# Editing a nanobody against an Arc-like DNA binding domain

The starting design was a 114-residue nanobody (VHH) set against an Arc-like DNA binding domain-containing protein from Pseudomonadaceae.

Target sequence: MTTATKRKPAVRKAAHEDEKFVVRFPKGLRPQIAEAAKQAHRSMNAEIIIRMGRTLELEDEVFRLQRVIDQLLAANDEPSRSTGRPVQEIHA

Starting nanobody: QVQLVETGGGLVQPGGSLRLSCTASGFTSTIFYGTWYRQAPGKQRELVAVIILRSGITNYTDSVRGRFTISRDNTKNMVYLQMNSLKPEDTAVYYCNVEHNTSWGQGTQVTVSS

In silico complex, binder last:
Amino acid sequence: MTTATKRKPAVRKAAHEDEKFVVRFPKGLRPQIAEAAKQAHRSMNAEIIIRMGRTLELEDEVFRLQRVIDQLLAANDEPSRSTGRPVQEIHA
Amino acid sequence: QVQLVETGGGLVQPGGSLRLSCTASGFTSTIFYGTWYRQAPGKQRELVAVIILRSGITNYTDSVRGRFTISRDNTKNMVYLQMNSLKPEDTAVYYCNVEHNTSWGQGTQVTVSS
């Protein structure tokens, strides 16, 4: 008699067809995410989904804005604006 | 000064349906996700559904999965919650939110009773 079957339904999602992956957090990170989730009144699972989804869209937006900047700078292709020094004292 | 206005709540019999609407205005930055929460009497507020606005990816708490559908209309800055097969346990004030906004609207009352 094996009793191995008790671990099958650790997931209580009513047998949903979700994509699953086990994440192993380094020490210290899980409590930070748990606190963020608590402050937002949601589960850690929801918190991770929101942050990952948001981050992917943020990366796309940053890329798009960088291309707009590059296009604007190319339209103002004026090397004489550069006095041989980068910005500021950053600019000294 | 993000403003959130929830509408569409009401009294409905078990098994019935309601469609909630959320209008978000007054934001100064891009909004990447929207959420619906609910709060039953004597309970803490809980997330019900989330949508990632550009991709359309959604997620739901287990108790509503398969019965509720979150959606959006980015042209009108609106987020919706279609609630089907309603149960007495779904009775709560429903609130929408966007991003990390910390202010809540008035919410809309949903009451499911026979």

Residues are numbered sequentially along each chain, without an antibody scheme. Nothing was measured in the laboratory: all structures and rankings came from computation.

The binder lay along a mostly helical surface. Its CDR1 residues Phe32 and Tyr33, with Val50, Ile52 and Asn59 of CDR2, covered parts of the target between Ile49 and Glu61. Framework residues Tyr37 and Leu47 hydrogen-bonded to the target's Ala40–Arg42 stretch. Salt bridges joined binder Arg54 to target Glu61, binder Glu99 to target Arg54, and binder Arg65 to target Asp18.

Each mutant was built from and compared with the reference, the best design up to that point. Edits always refer to binder residues.

## 1. Phe32Trp

Phe32Trp ranked worse than the starting design. The CDR1 phenylalanine had rested against target Arg54, Glu57, Leu58 and Glu61, whereas the mutant could not be placed with confidence. The larger indole may have fitted this patch poorly.

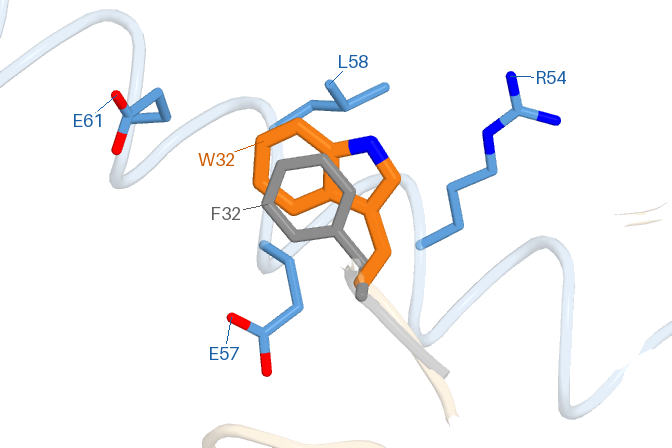
Phe32Trp beside target Arg54, Glu57, Leu58 and Glu61, with the old side chain gray, the new one orange and target residues blue. Throughout, dashed lines are the polar contacts of just the one model drawn; a bond that most other predictions lack is treated as absent in the text.

## 2. Ile52Glu

With Ile52Glu in CDR2, the design ranked worse. Isoleucine had lain over target Gly53 and Glu57, and no reliable arrangement emerged for its replacement. A carboxylate here would probably be partly buried near another negative charge.

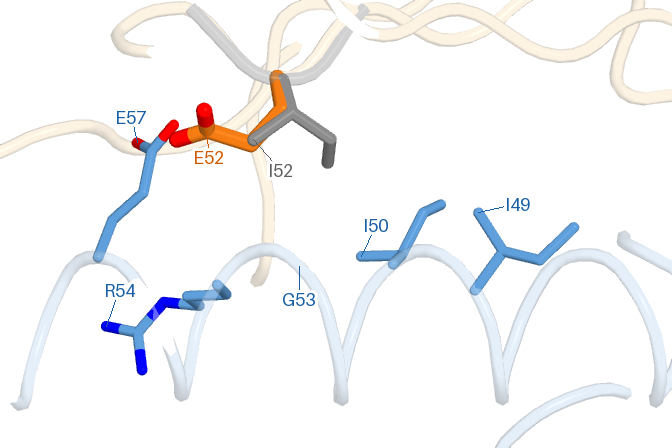
Ile52Glu, overlaid on the earlier design's pose, with target Ile49, Ile50, Gly53, Arg54 and Glu57.

## 3. Ile52Asn + Arg54Met

Ile52Asn + Arg54Met ranked worse, and its placement was uncertain. Asparagine put a polar amide where isoleucine had covered target Gly53, while methionine removed the charge that had paired with target Glu61. Either CDR2 edit could have been responsible.

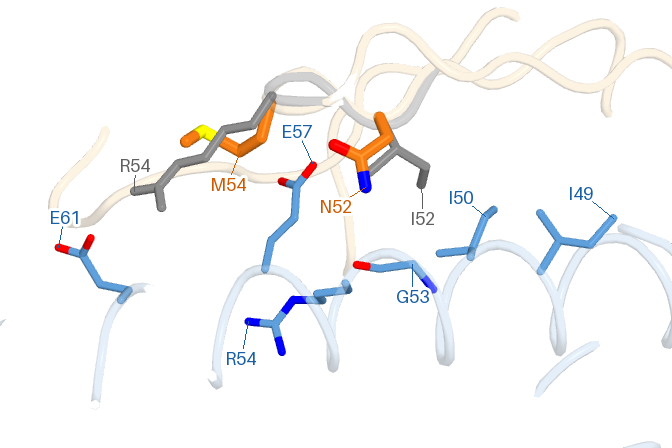
Ile52Asn + Arg54Met, overlaid on the earlier design's pose, with target Gly53, Glu57, Glu61 and nearby residues.

## 4. Ser55Arg

Ser55Arg ranked far better and became the reference. The CDR2 serine had offered only a backbone hydrogen bond to target Glu57. Arginine kept that bond, laid its long side chain against target Leu56 and Glu57, and formed a salt bridge with Asp60. Reach and positive charge together probably suited this acidic part of the helix.

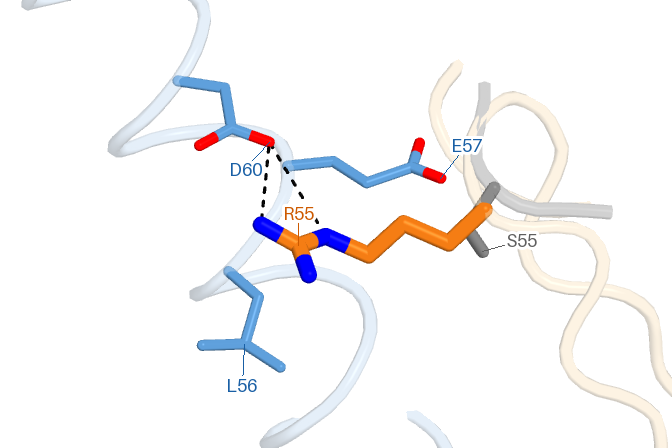
Ser55Arg with target Leu56, Glu57 and Asp60.

## 5. Tyr33Lys + Ile52Leu

The mutant Tyr33Lys + Ile52Leu ranked far worse and had no dependable pose. Tyrosine had lain against target Ile50 and Arg54, so lysine both removed a ring and risked charge repulsion. Leucine kept position 52 nonpolar but changed its branching, and its share of the loss could not be separated.

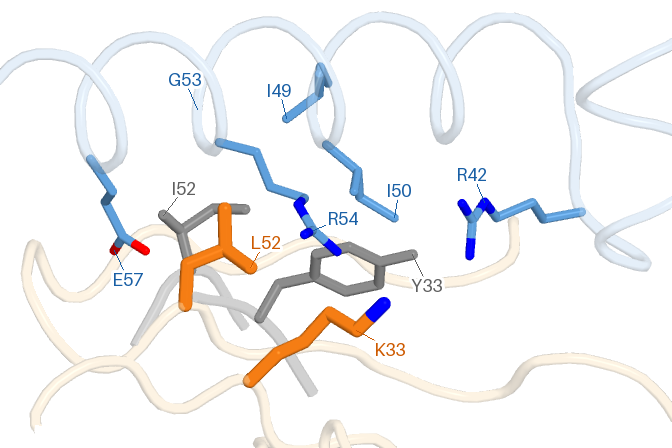
Tyr33Lys + Ile52Leu with target Ile50, Gly53, Arg54, Glu57 and nearby residues.

## 6. Tyr33Trp

Tyr33Trp ranked worse than the reference. Tryptophan touched target Ile50 and Arg54 just as tyrosine had, so the extra bulk brought no new partner. The contacts did not explain the decline.

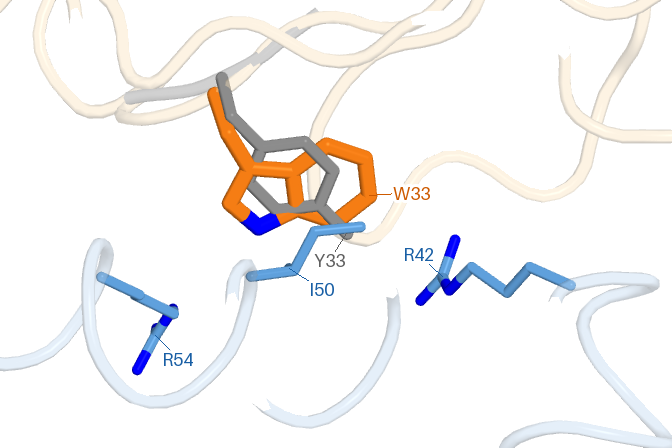
Tyr33Trp with target Arg42, Ile50 and Arg54.

## 7. Phe32Lys

Phe32Lys left the design ranking far worse. Lysine still met target Arg54, Glu57 and Leu58, but lost Glu61 and formed no salt bridge with either glutamate. The patch apparently favored a flat nonpolar face over a flexible charged chain, despite its acidic residues.

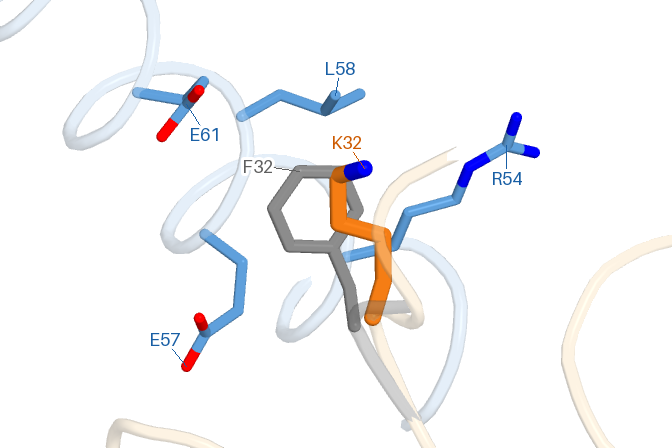
Phe32Lys with target Arg54, Glu57, Leu58 and Glu61.

## 8. Leu53Phe

Leu53Phe ranked about the same, and leucine was retained. Both side chains only grazed target Glu57, suggesting that this CDR2 position offered a ring little surface to cover.

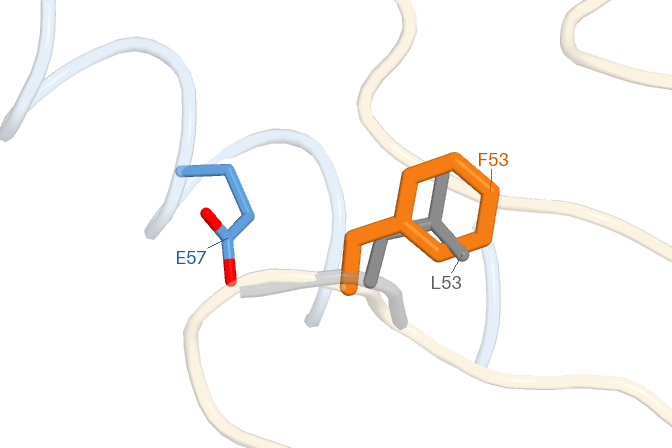
Leu53Phe with target Glu57.

## 9. Thr30Val

Thr30Val made no appreciable difference to the ranking and was not kept. Exchanging a hydroxyl for a methyl group at this CDR1 position left the marginal contact with target Glu61 unchanged.

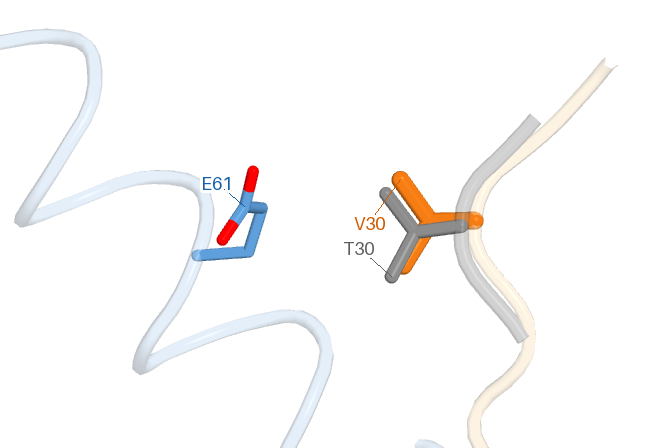
Thr30Val with target Glu61.

## 10. Arg55His + His100Ile

Together, Arg55His + His100Ile ranked worse. His55 kept the contacts with target Leu56 and Glu57 and hydrogen-bonded to Glu57 and Asp60, but the salt bridge disappeared. In CDR3, Ile100 lost histidine's faint contact with target Arg51. A new hydrogen bond from binder Thr30 to target Glu61 did not compensate. The missing charge pair was a plausible cause, though it was not isolated.

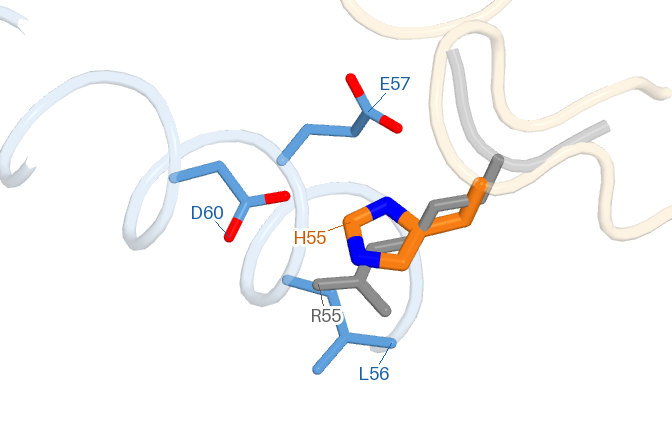
Arg55His with target Leu56, Glu57 and Asp60.

## 11. Ile52Phe

Ile52Phe ranked better and was carried forward alongside Arg55. Where isoleucine had reached only target Gly53 and Glu57, phenylalanine also met Ile49, Ile50 and Arg54. Glycine has no side chain and leaves a hollow on a helix, which the ring probably filled while reaching the nonpolar residues around it.

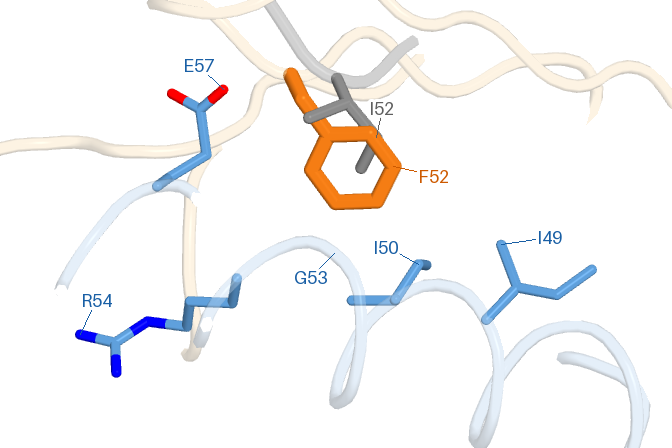
Ile52Phe with target Ile49, Ile50, Gly53, Arg54 and Glu57.

## 12. Arg54His + Arg55Tyr

The pair Arg54His + Arg55Tyr ranked far worse. Both new residues hydrogen-bonded to target Asp60 and kept the backbone bonds to Glu57, but the salt bridges to Glu61 and Asp60 were gone. Binder Arg54 had sat close to the like-charged target Arg64, yet relieving that did not rescue the mutant. Largely neutral side chains seemed poor substitutes for the two arginines.

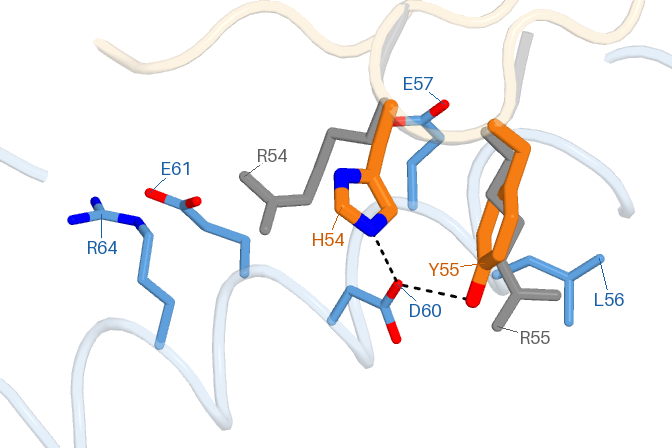
Arg54His + Arg55Tyr with target Leu56, Glu57, Asp60, Glu61 and Arg64.

## 13. Val50Thr + His100Asp

Val50Thr + His100Asp ranked better, and both edits entered the reference. Threonine, similar in shape to valine, preserved the contact with target Ile50. His100 had lacked a consistent partner in the preceding reference, whereas aspartate formed a salt bridge with target Arg42. That bridge was the likelier explanation, but neither edit was tested alone.

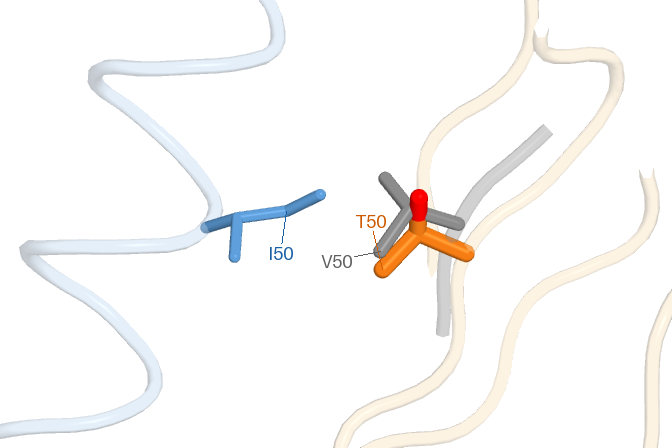
Val50Thr with target Ile50.

## 14. Phe52Tyr + Glu99Gln

Phe52Tyr + Glu99Gln ranked far worse, with no trustworthy placement on the target. Tyrosine added a hydroxyl to the ring over target Gly53, and glutamine neutralized the CDR3 residue that had paired with target Arg54. Burying a polar group, losing a salt bridge, or both could have mattered.

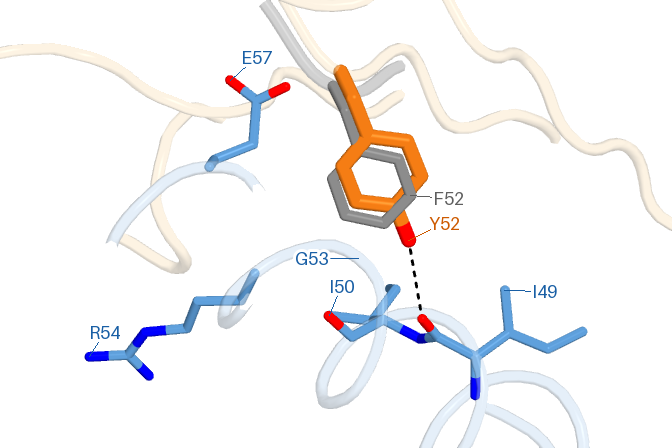
Phe52Tyr with target Ile49, Ile50, Gly53, Arg54 and Glu57.

## 15. Asn59Ile

On its own, Asn59Ile ranked worse. The CDR2 asparagine had touched target Ile49; isoleucine reached Ile50 as well, but binder Phe52 lost its contact with Ile49. The branched side chain may have competed with the ring for the same surface.

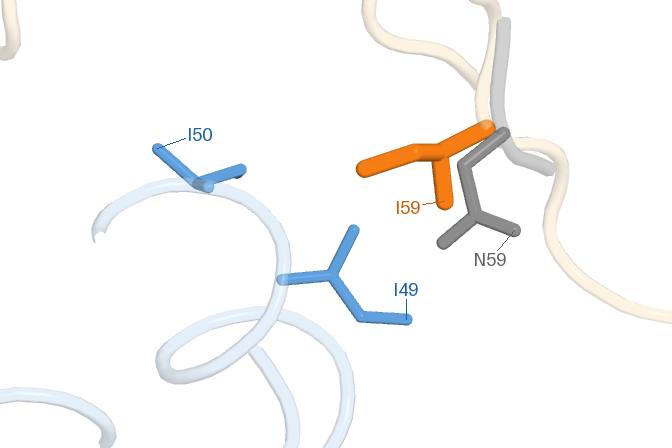
Asn59Ile with target Ile49 and Ile50.

## 16. Phe32Tyr + Phe52Tyr

Phe32Tyr + Phe52Tyr ranked far worse than the reference. Tyr32 lost contact with target Glu61. Tyr52 hydrogen-bonded to the backbone of target Ile49 and Ile50, but no longer packed against Ile49 or Arg54. The added hydroxyls may have displaced the rings, although their separate effects remained unknown.

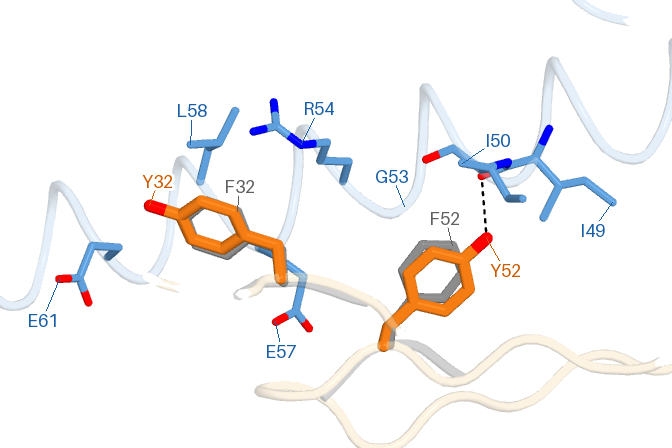
Phe32Tyr + Phe52Tyr with target Ile49, Ile50, Gly53, Arg54, Glu57, Leu58 and Glu61.

## 17. Asp100Trp

After Asp100Trp, the design ranked worse. Tryptophan leaned on target Arg54 but gave up the salt bridge to Arg42, and binder Arg54 also stopped packing against target Asp60. The result supported a useful role for the negative charge at position 100.

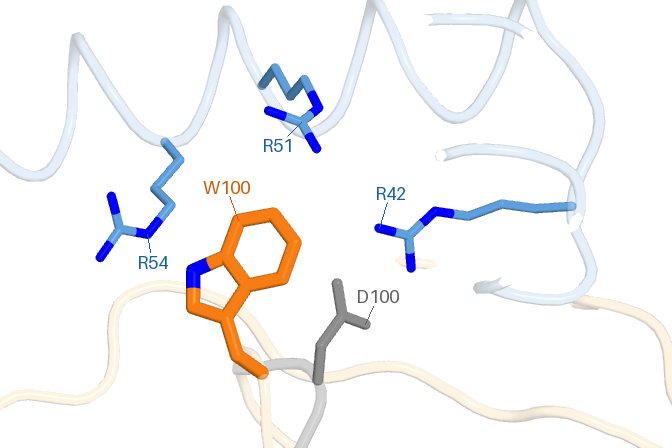
Asp100Trp with target Arg42, Arg51 and Arg54.

## 18. Phe32Gly + Leu53Ala

Phe32Gly + Leu53Ala ranked far worse. Glycine reduced the broad contact at position 32 to a brush with target Glu57, while alanine remained as peripheral as leucine. Binder Phe52 and Glu99 also stopped packing against target Arg54. Removing the ring was the likelier cause, though the edits came together.

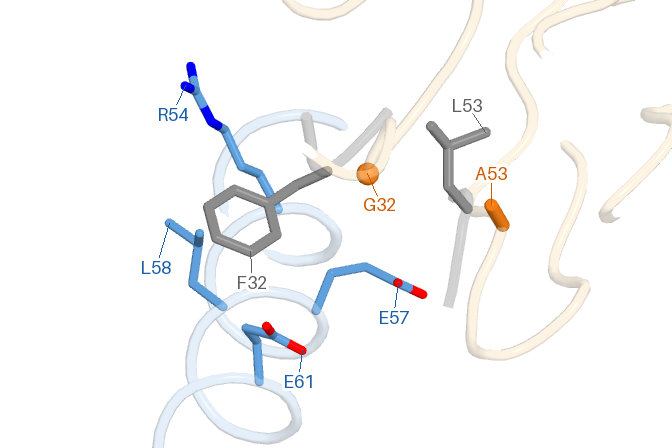
Phe32Gly + Leu53Ala with target Arg54, Glu57, Leu58 and Glu61.

## The final design

The best design was mutant 13, carrying Val50Thr + Ile52Phe + Ser55Arg + His100Asp. It ranked far better than the start, and its interface was predicted with moderate confidence.

Final nanobody: QVQLVETGGGLVQPGGSLRLSCTASGFTSTIFYGTWYRQAPGKQRELVATIFLRRGITNYTDSVRGRFTISRDNTKNMVYLQMNSLKPEDTAVYYCNVEDNTSWGQGTQVTVSS

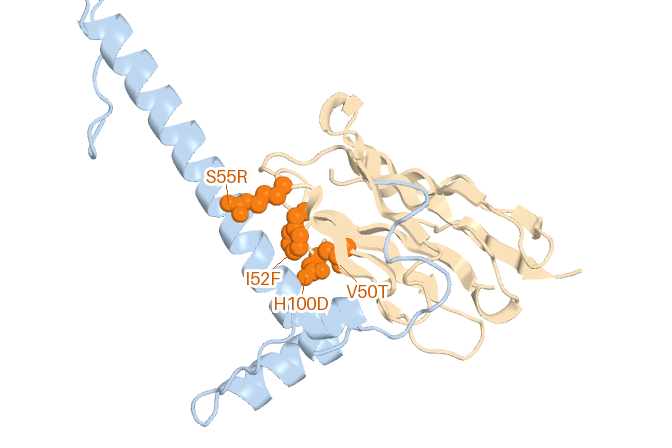
The whole final complex, with the target pale blue, the binder pale orange and side chains that differ from the start as orange spheres.

## What this target wants from a binder

The predictions favored a nonpolar, aromatic center: binder Phe52 over target Gly53, Phe32 beside target Leu58, and Tyr33 against target Ile50 and Arg54. Binder Thr50 and Asn59 bordered this center with modest side chains.

Around it, they favored complementary charges. Arginines at binder positions 54 and 55 paired with target Glu61 and Asp60, while binder Glu99 and Asp100 paired with target Arg54 and Arg42. Framework Tyr37 and Leu47, never varied, held the target's Ala40–Arg42 stretch. The edits tried at peripheral binder positions 30 and 53 changed little on their own.

The predictions argued against tryptophan at binder positions 32, 33 or 100, lysine at 32, glutamate at 52 and isoleucine at 59. On evidence from combined edits only, they also discouraged adding hydroxyls to the two phenylalanines or exchanging the CDR2 salt bridges for hydrogen bonds.